Side-chain substitutions in a minibinder against a Bacillales post-transcriptional regulator

The target is a post-transcriptional regulator from Bacillales, or possibly one domain of it. Its site is mostly helical, with a short loop, and mixes hydrophobic, polar and charged side chains.

Target sequence: MEQDERIADILEPQEESEEPVRSEPEATEEPLSDEELNQMIESICNSKAEEFRMIGYEHVTGQEIWECVSDKYRKTGVPPLHKIVNDILSLKVTSFMNWMTMSIYKTDPFK

The binder has 94 residues and meets the site through helices 1 and 3.

Starting sequence: NKAIQLTLIQIRTYLKIIELLVRYHRRNHGPGDVAAIAAEGKQAAENGEEDNVEADQYPNEAAEFAFQIRKDFRRLFLLLDKLGELIEEDRANN

Backbone model:
Amino acid sequence: MEQDERIADILEPQEESEEPVRSEPEATEEPLSDEELNQMIESICNSKAEEFRMIGYEHVTGQEIWECVSDKYRKTGVPPLHKIVNDILSLKVTSFMNWMTMSIYKTDPFK
Amino acid sequence: NKAIQLTLIQIRTYLKIIELLVRYHRRNHGPGDVAAIAAEGKQAAENGEEDNVEADQYPNEAAEFAFQIRKDFRRLFLLLDKLGELIEEDRANN
Repeated sequence: MEQDERIADILEPQEESEEPVRSEPEATEEPLSDEELNQMIESICNSKAEEFRMIGYEHVTGQEIWECVSDKYRKTGVPPLHKIVNDILSLKVTSFMNWMTMSIYKTDPFK
Repeated sequence: NKAIQLTLIQIRTYLKIIELLVRYHRRNHGPGDVAAIAAEGKQAAENGEEDNVEADQYPNEAAEFAFQIRKDFRRLFLLLDKLGELIEEDRANN
């Protein structure tokens, strides 16, 4: 499934962040690269995890948020970006915790 | 104050989302009307205007982007109002 590699790419730490050489004062309008797109999605997931940690779920990570949200995309395909973002925003902590519990059983040898 | 901190995290999240959606639309469709659509969505949200609910029937990606941007700005402004109320309540309690 090609979606698994894209998910791994989104959450994979960058080896190095190299800033391109800029010769113009409007460098902030550079086109969004695929790498930067993935970094921004990761950043949004990290903010969601921080929200969950603030309300008491101390060990939530952005990677876990992404895995939870994207789990259904394995079957339905990757939706448009705005839908992905809305799925992250609308994730309720109770749904996430239920998913975490079910996820533990899925990683047993039965997979 | 945890309520203030939580609201700030949510505001930051919406700012990140708005930036992402604007840059993504610009990448796919050029800089054309992206700034105008984003500014129009910001103004509509600031004025308290609400979209009619026909989210599934947009004729093209630009209309869908405009709807999503207006929705996100609306939520951002609601959070800013909530933050202001929380700060006033915190000040009044001291």

All structures and binding outcomes here are computed, not measured. Each trial alters the baseline, meaning the best design so far. Residues belong to the binder unless labelled as the target's.

1. How do p.Leu20Arg and p.Tyr24Phe affect recognition of the target? Result: Predicted recognition suffers greatly, and the baseline stays. In the baseline, Leu20 of helix 1 rests against target Met40 and Leu81, and Tyr24 against target Leu32, Leu37 and Leu81. The variant cannot be placed reliably on the target. A charged arginine probably suits this hydrophobic patch poorly, although neither substitution is tested alone.

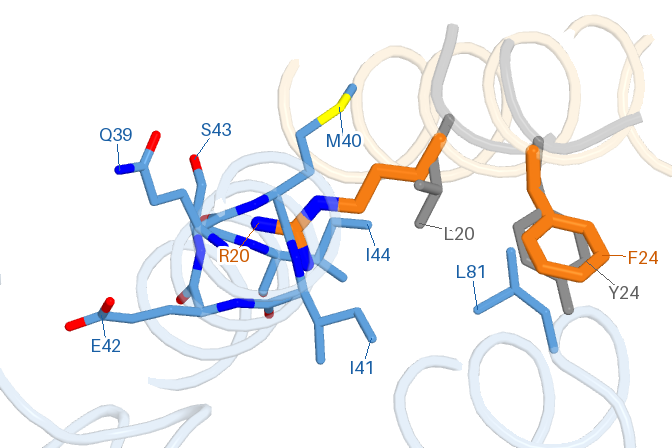
Substitutions p.Leu20Arg and p.Tyr24Phe are laid onto the baseline pose near target Met40 and Leu81, with old side chains gray, new ones orange and target residues blue. These views use one predicted model apiece and draw its polar contacts as dashes; the discussion ignores those that don't recur across predictions.

2. Do p.Gln10Gly and p.Glu64Asp leave binding better or worse than the baseline's? Result: Neither; predicted binding is about equal, so both are dropped. Gln10 in helix 1 hydrogen-bonds to target Glu51, and Glu64 in helix 3 to target His82. Their shorter replacements keep no lasting contact, suggesting that these bonds add little.

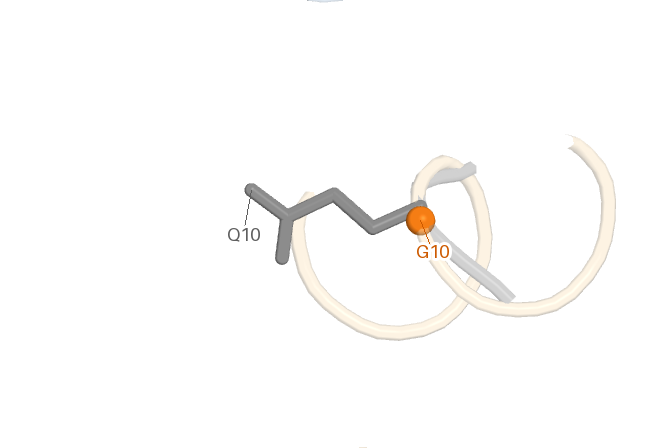
Substitution p.Gln10Gly is shown with the old binder laid onto the new pose.

3. Would a variant with p.Leu6Val and p.Arg23Lys outcompete the baseline? Result: Plausibly not; they are modelled as evenly matched, and the baseline stays. The smaller Val6 keeps target Met54 but loses target Glu51 and Ile55. Lys23 still touches target Leu32, and trades arginine's salt bridge to target Glu36 for contact with target Met40. Gains such as Lys2 meeting target Met54 may offset the losses.

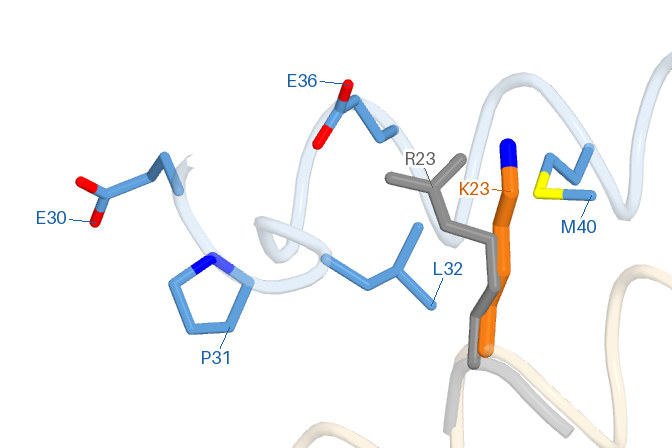
Substitution p.Arg23Lys appears with target Leu32, Glu36 and Met40.

4. True or false: a variant with p.Gln5Met and p.Glu64Pro would outperform the baseline? Result: False, it is predicted to underperform and is set aside. Met5 touches target Met54 as glutamine does, while Pro64 loses the hydrogen bond to target His82. Aspartate loses that bond without evident cost, so the likelier cause is proline disturbing helix 3, since it lacks a backbone amide hydrogen.

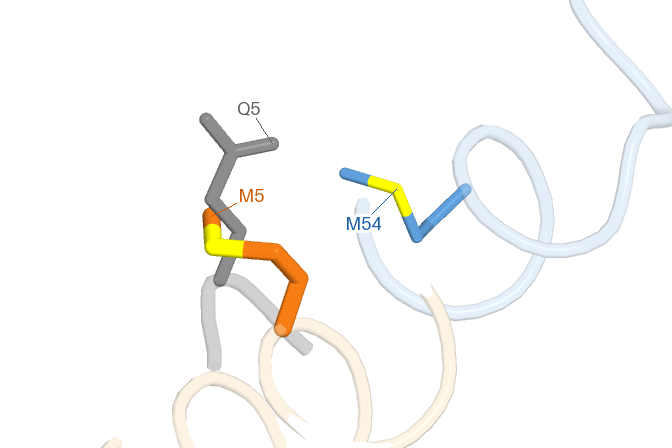
Substitution p.Gln5Met appears beside target Met54.

5. Claim: a variant with p.Lys16Leu and p.Phe65Thr binds about as well as the baseline. True or false? Result: False; it is predicted to bind better and becomes the baseline. Lys16 hydrogen-bonds to target Ser43 and Ser47, whereas Leu16 lies against target Ser43 and Ile44. Thr65 grazes target His82, where phenylalanine has no stable contact. Arg12 and Thr13 gain hydrogen bonds to target Ser47, and Leu21 reaches target Val85. The helices may sit more snugly, but either substitution could be responsible.

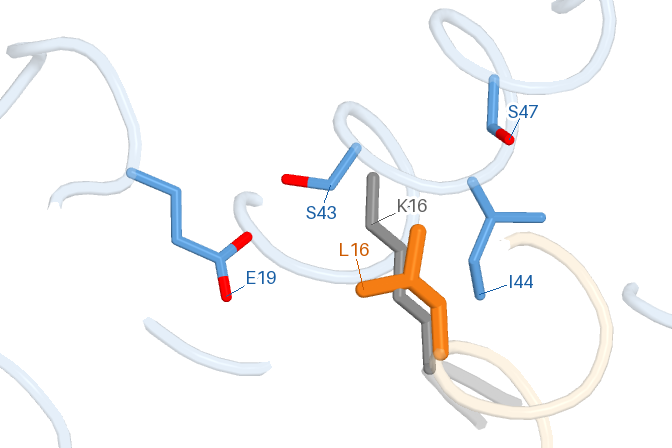
Substitution p.Lys16Leu appears with target Ser43, Ile44 and Ser47.

6. How do p.Ile17Ala and p.Thr65Leu change binding? Result: They boost predicted binding, and both are carried forward. Ile17 touches target Ile44, Val85 and Leu89, while Ala17 keeps only the last. Leu65 makes fuller contact with target His82, Thr13 settles against target Ser47, and Arg75 hydrogen-bonds to target Asn86. The small alanine may relieve crowding, though its effect cannot be separated from the leucine's.

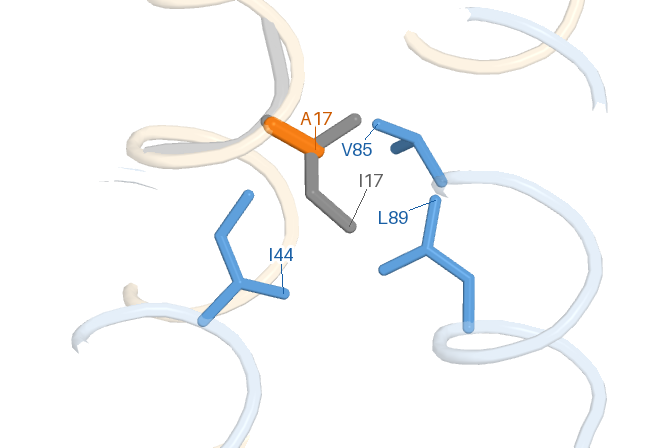
Substitution p.Ile17Ala appears with target Ile44, Val85 and Leu89, the old binder laid onto the new pose.

7. What do p.Thr13Ile and p.Tyr24Phe do to recognition? Result: Predicted recognition is essentially the same, so neither is kept. Ile13 gives up threonine's hydrogen bond to target Ser47 but spreads across target Ser47, Lys48, Glu51 and Leu89, perhaps an even trade. Phe24 retains tyrosine's leucine partners. The hydroxyl thus seems dispensable, which points to Arg20 as the problem in trial 1.

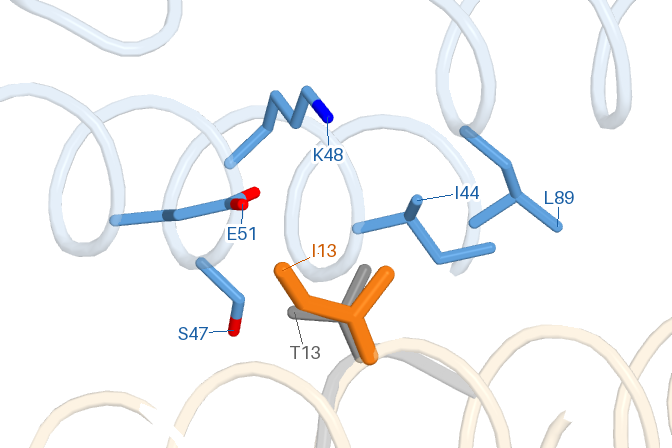
Substitution p.Thr13Ile appears with target Ser47, Lys48, Glu51 and Leu89.

8. Is binding better or worse with p.Gln5Lys and p.Leu16Gln? Result: Neither; computed binding is about equal, and the baseline stands. Lys5 keeps the contact with target Met54. Gln16 exchanges leucine's packing against target Ser43 and Ile44 for a hydrogen bond to target Ser47. The pose shifts, and Thr13 loses its own bond to that serine, so one polar partner may simply replace another.

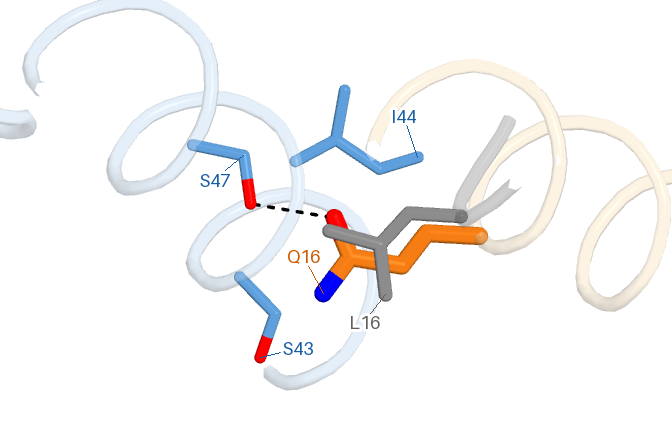
Substitution p.Leu16Gln appears with target Ser43, Ile44 and Ser47.

9. Would a variant with p.Arg12Lys and p.Thr13Ile outcompete the baseline? Result: Plausibly not; the prediction is an even match, and neither is kept. Lys12, still positive, preserves the salt bridge to target Glu50. Both positions lose their hydrogen bonds to target Ser47, and Leu20 loses target Ile44, but isoleucine's broader packing may compensate.

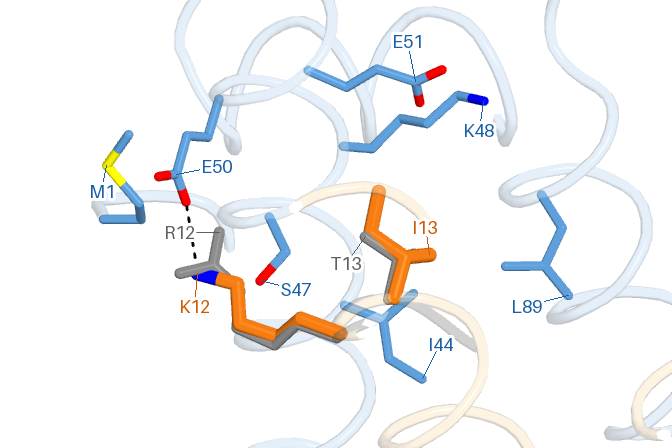
Substitutions p.Arg12Lys and p.Thr13Ile appear with target Ser47, Glu50 and Leu89.

10. True or false: a variant with p.Gly32Ile and p.Glu64Lys would outperform the baseline? Result: True, it is expected to bind better and becomes the baseline. Loop position 32 has no lasting target contact before or after. Lys64 stays against target His82 without glutamate's hydrogen bond. Asp56 gains a salt bridge to target Lys83 and Arg23 reaches target Met40, while Leu65 and Arg75 lose their contacts. Removing a negative charge near an acidic target may help, but a loop effect cannot be excluded.

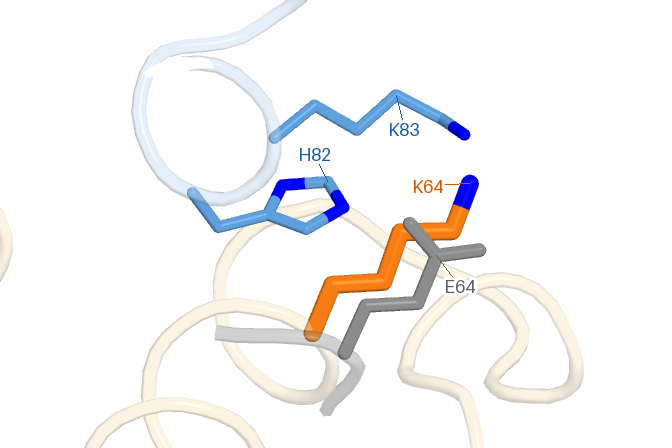
Substitution p.Glu64Lys appears with target His82 and Lys83.

11. Claim: a variant with p.Leu16Lys and p.Lys64Arg binds about as well as the baseline. True or false? Result: True, as modelled, so the baseline stays. Lys16 hydrogen-bonds to target Ser43 and touches target Ile44 and Ser47, its long chain perhaps standing in for leucine. Arg64 preserves the charge and the contact with target His82. This tie cautions against crediting Leu16 alone for trial 5.

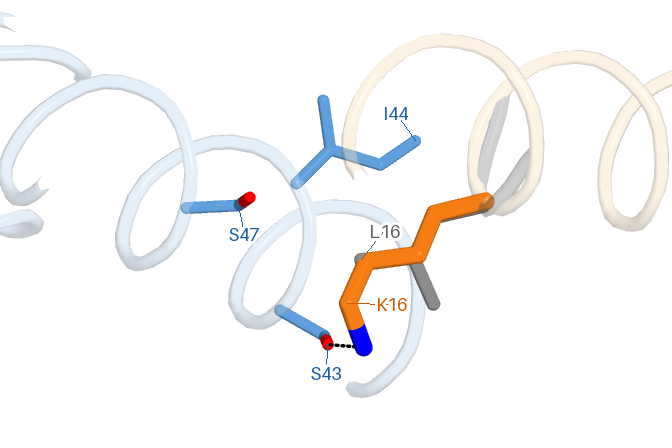
Substitution p.Leu16Lys appears with target Ser43, Ile44 and Ser47.

12. Briefly, how do p.Gln5Leu and p.Gln68Met change binding? Result: They leave predicted binding as is and are dropped. Leu5 maintains contact with target Met54. In helix 3, Met68 still lies against target His82 and Asn86 but lacks glutamine's hydrogen bond to the latter. A new bond from Glu61 to target His82 may make up the difference.

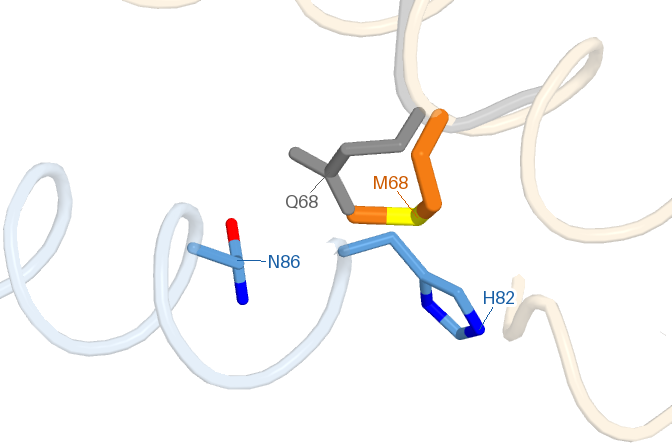
Substitution p.Gln68Met appears with target His82 and Asn86.

13. How does recognition respond to p.Gln5Arg and p.Lys64Gln? Result: Computed recognition looks essentially the same, and the baseline stands. Arg5 still meets target Met54, and Gln64 target His82, but the bridge from Asp56 to target Lys83 disappears. Neither that bridge nor a positive charge at position 64 therefore seems essential.

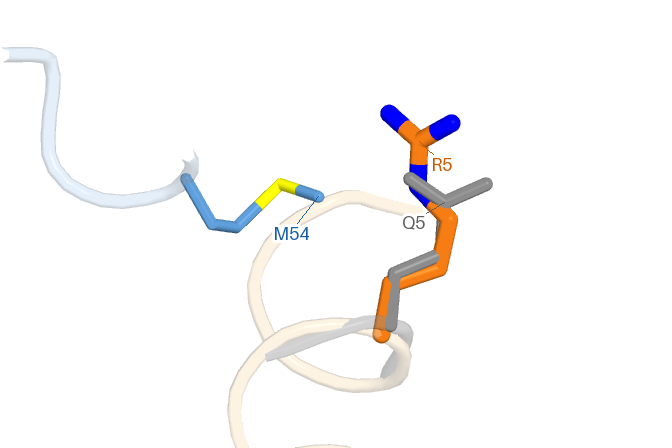
Substitution p.Gln5Arg appears beside target Met54.

14. Does a variant with p.Asp81Arg and p.Lys82Glu hold the target more or less tightly than the baseline does? Result: Neither; predicted binding is about equal, and both substitutions are dropped. These helix 3 positions make no sustained target contact in either form, which probably explains why reversing their charges matters so little.

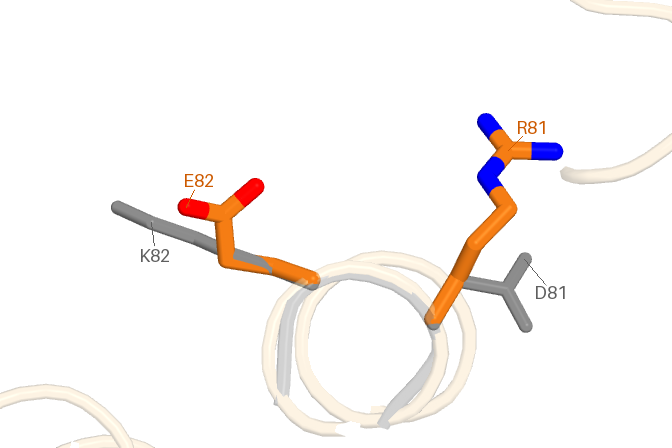
Substitutions p.Asp81Arg and p.Lys82Glu are shown with no target residue close enough to draw.

15. Would a variant with p.Thr13Ile and p.Arg26Lys outcompete the baseline? Result: Plausibly not; they are predicted to be level, so the baseline stays. Ile13 again trades a hydrogen bond for wider packing. Lys26 forms a salt bridge to target Glu29, where arginine has no stable partner, while Arg23 loses target Met40. A bridge at the interface's edge may be worth little because water competes for both charges.

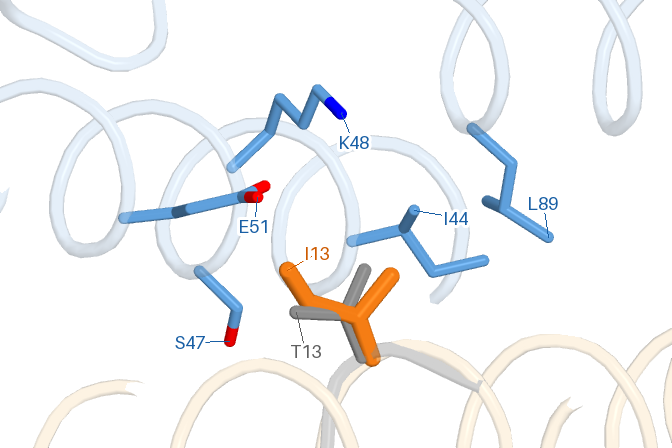
Substitution p.Thr13Ile appears among target Ile44, Ser47, Lys48, Glu51 and Leu89.

16. True or false: a variant with p.His25Phe and p.Gln68Tyr would outperform the baseline? Result: False, the two are predicted to tie, and neither substitution is kept. Position 25 in helix 1 engages the target in neither form. Tyr68 keeps contact with target His82 and Asn86 without glutamine's hydrogen bond, suggesting, as methionine does, that packing suffices here.

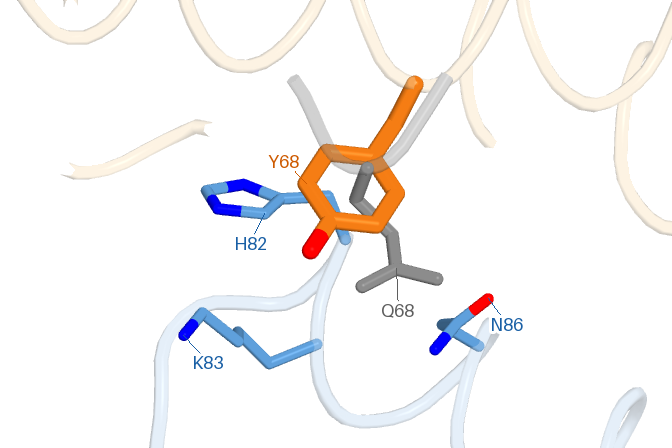
Substitution p.Gln68Tyr appears with target His82, Lys83 and Asn86.

The best design overall comes from trial 10 and carries p.Lys16Leu, p.Ile17Ala, p.Gly32Ile, p.Glu64Lys and p.Phe65Leu. Its interface is confidently modelled, and its predicted binding is far better than the starting design's.

Final sequence: NKAIQLTLIQIRTYLLAIELLVRYHRRNHGPIDVAAIAAEGKQAAENGEEDNVEADQYPNEAAKLAFQIRKDFRRLFLLLDKLGELIEEDRANN

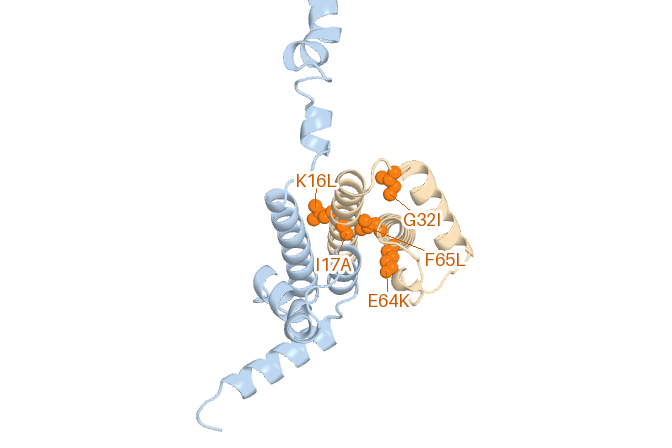
The final complex shows the target in pale blue and the binder in pale orange, with side chains that differ from the start as orange spheres.

The predictions favor a hydrophobic face on helix 1, with Leu20, Leu21 and an aromatic residue at 24 covering target Leu32, Leu37, Met40, Ile44, Leu81 and Val85. Leu6 and Ile9 add nonpolar contact around target Met54, as Tyr14 does at target Leu89. Positive side chains at 12, 23 and 27 complement target Glu50, Glu36 and Asp34, respectively.

On the evidence of paired substitutions, the predictions also favor a small residue at 17, leucine at 65 and a long, non-acidic side chain at 64, beside target His82. Positions 5, 13, 16 and 68 accept both polar and nonpolar residues. The likeliest things to avoid are a charge at 20 and a proline within helix 3.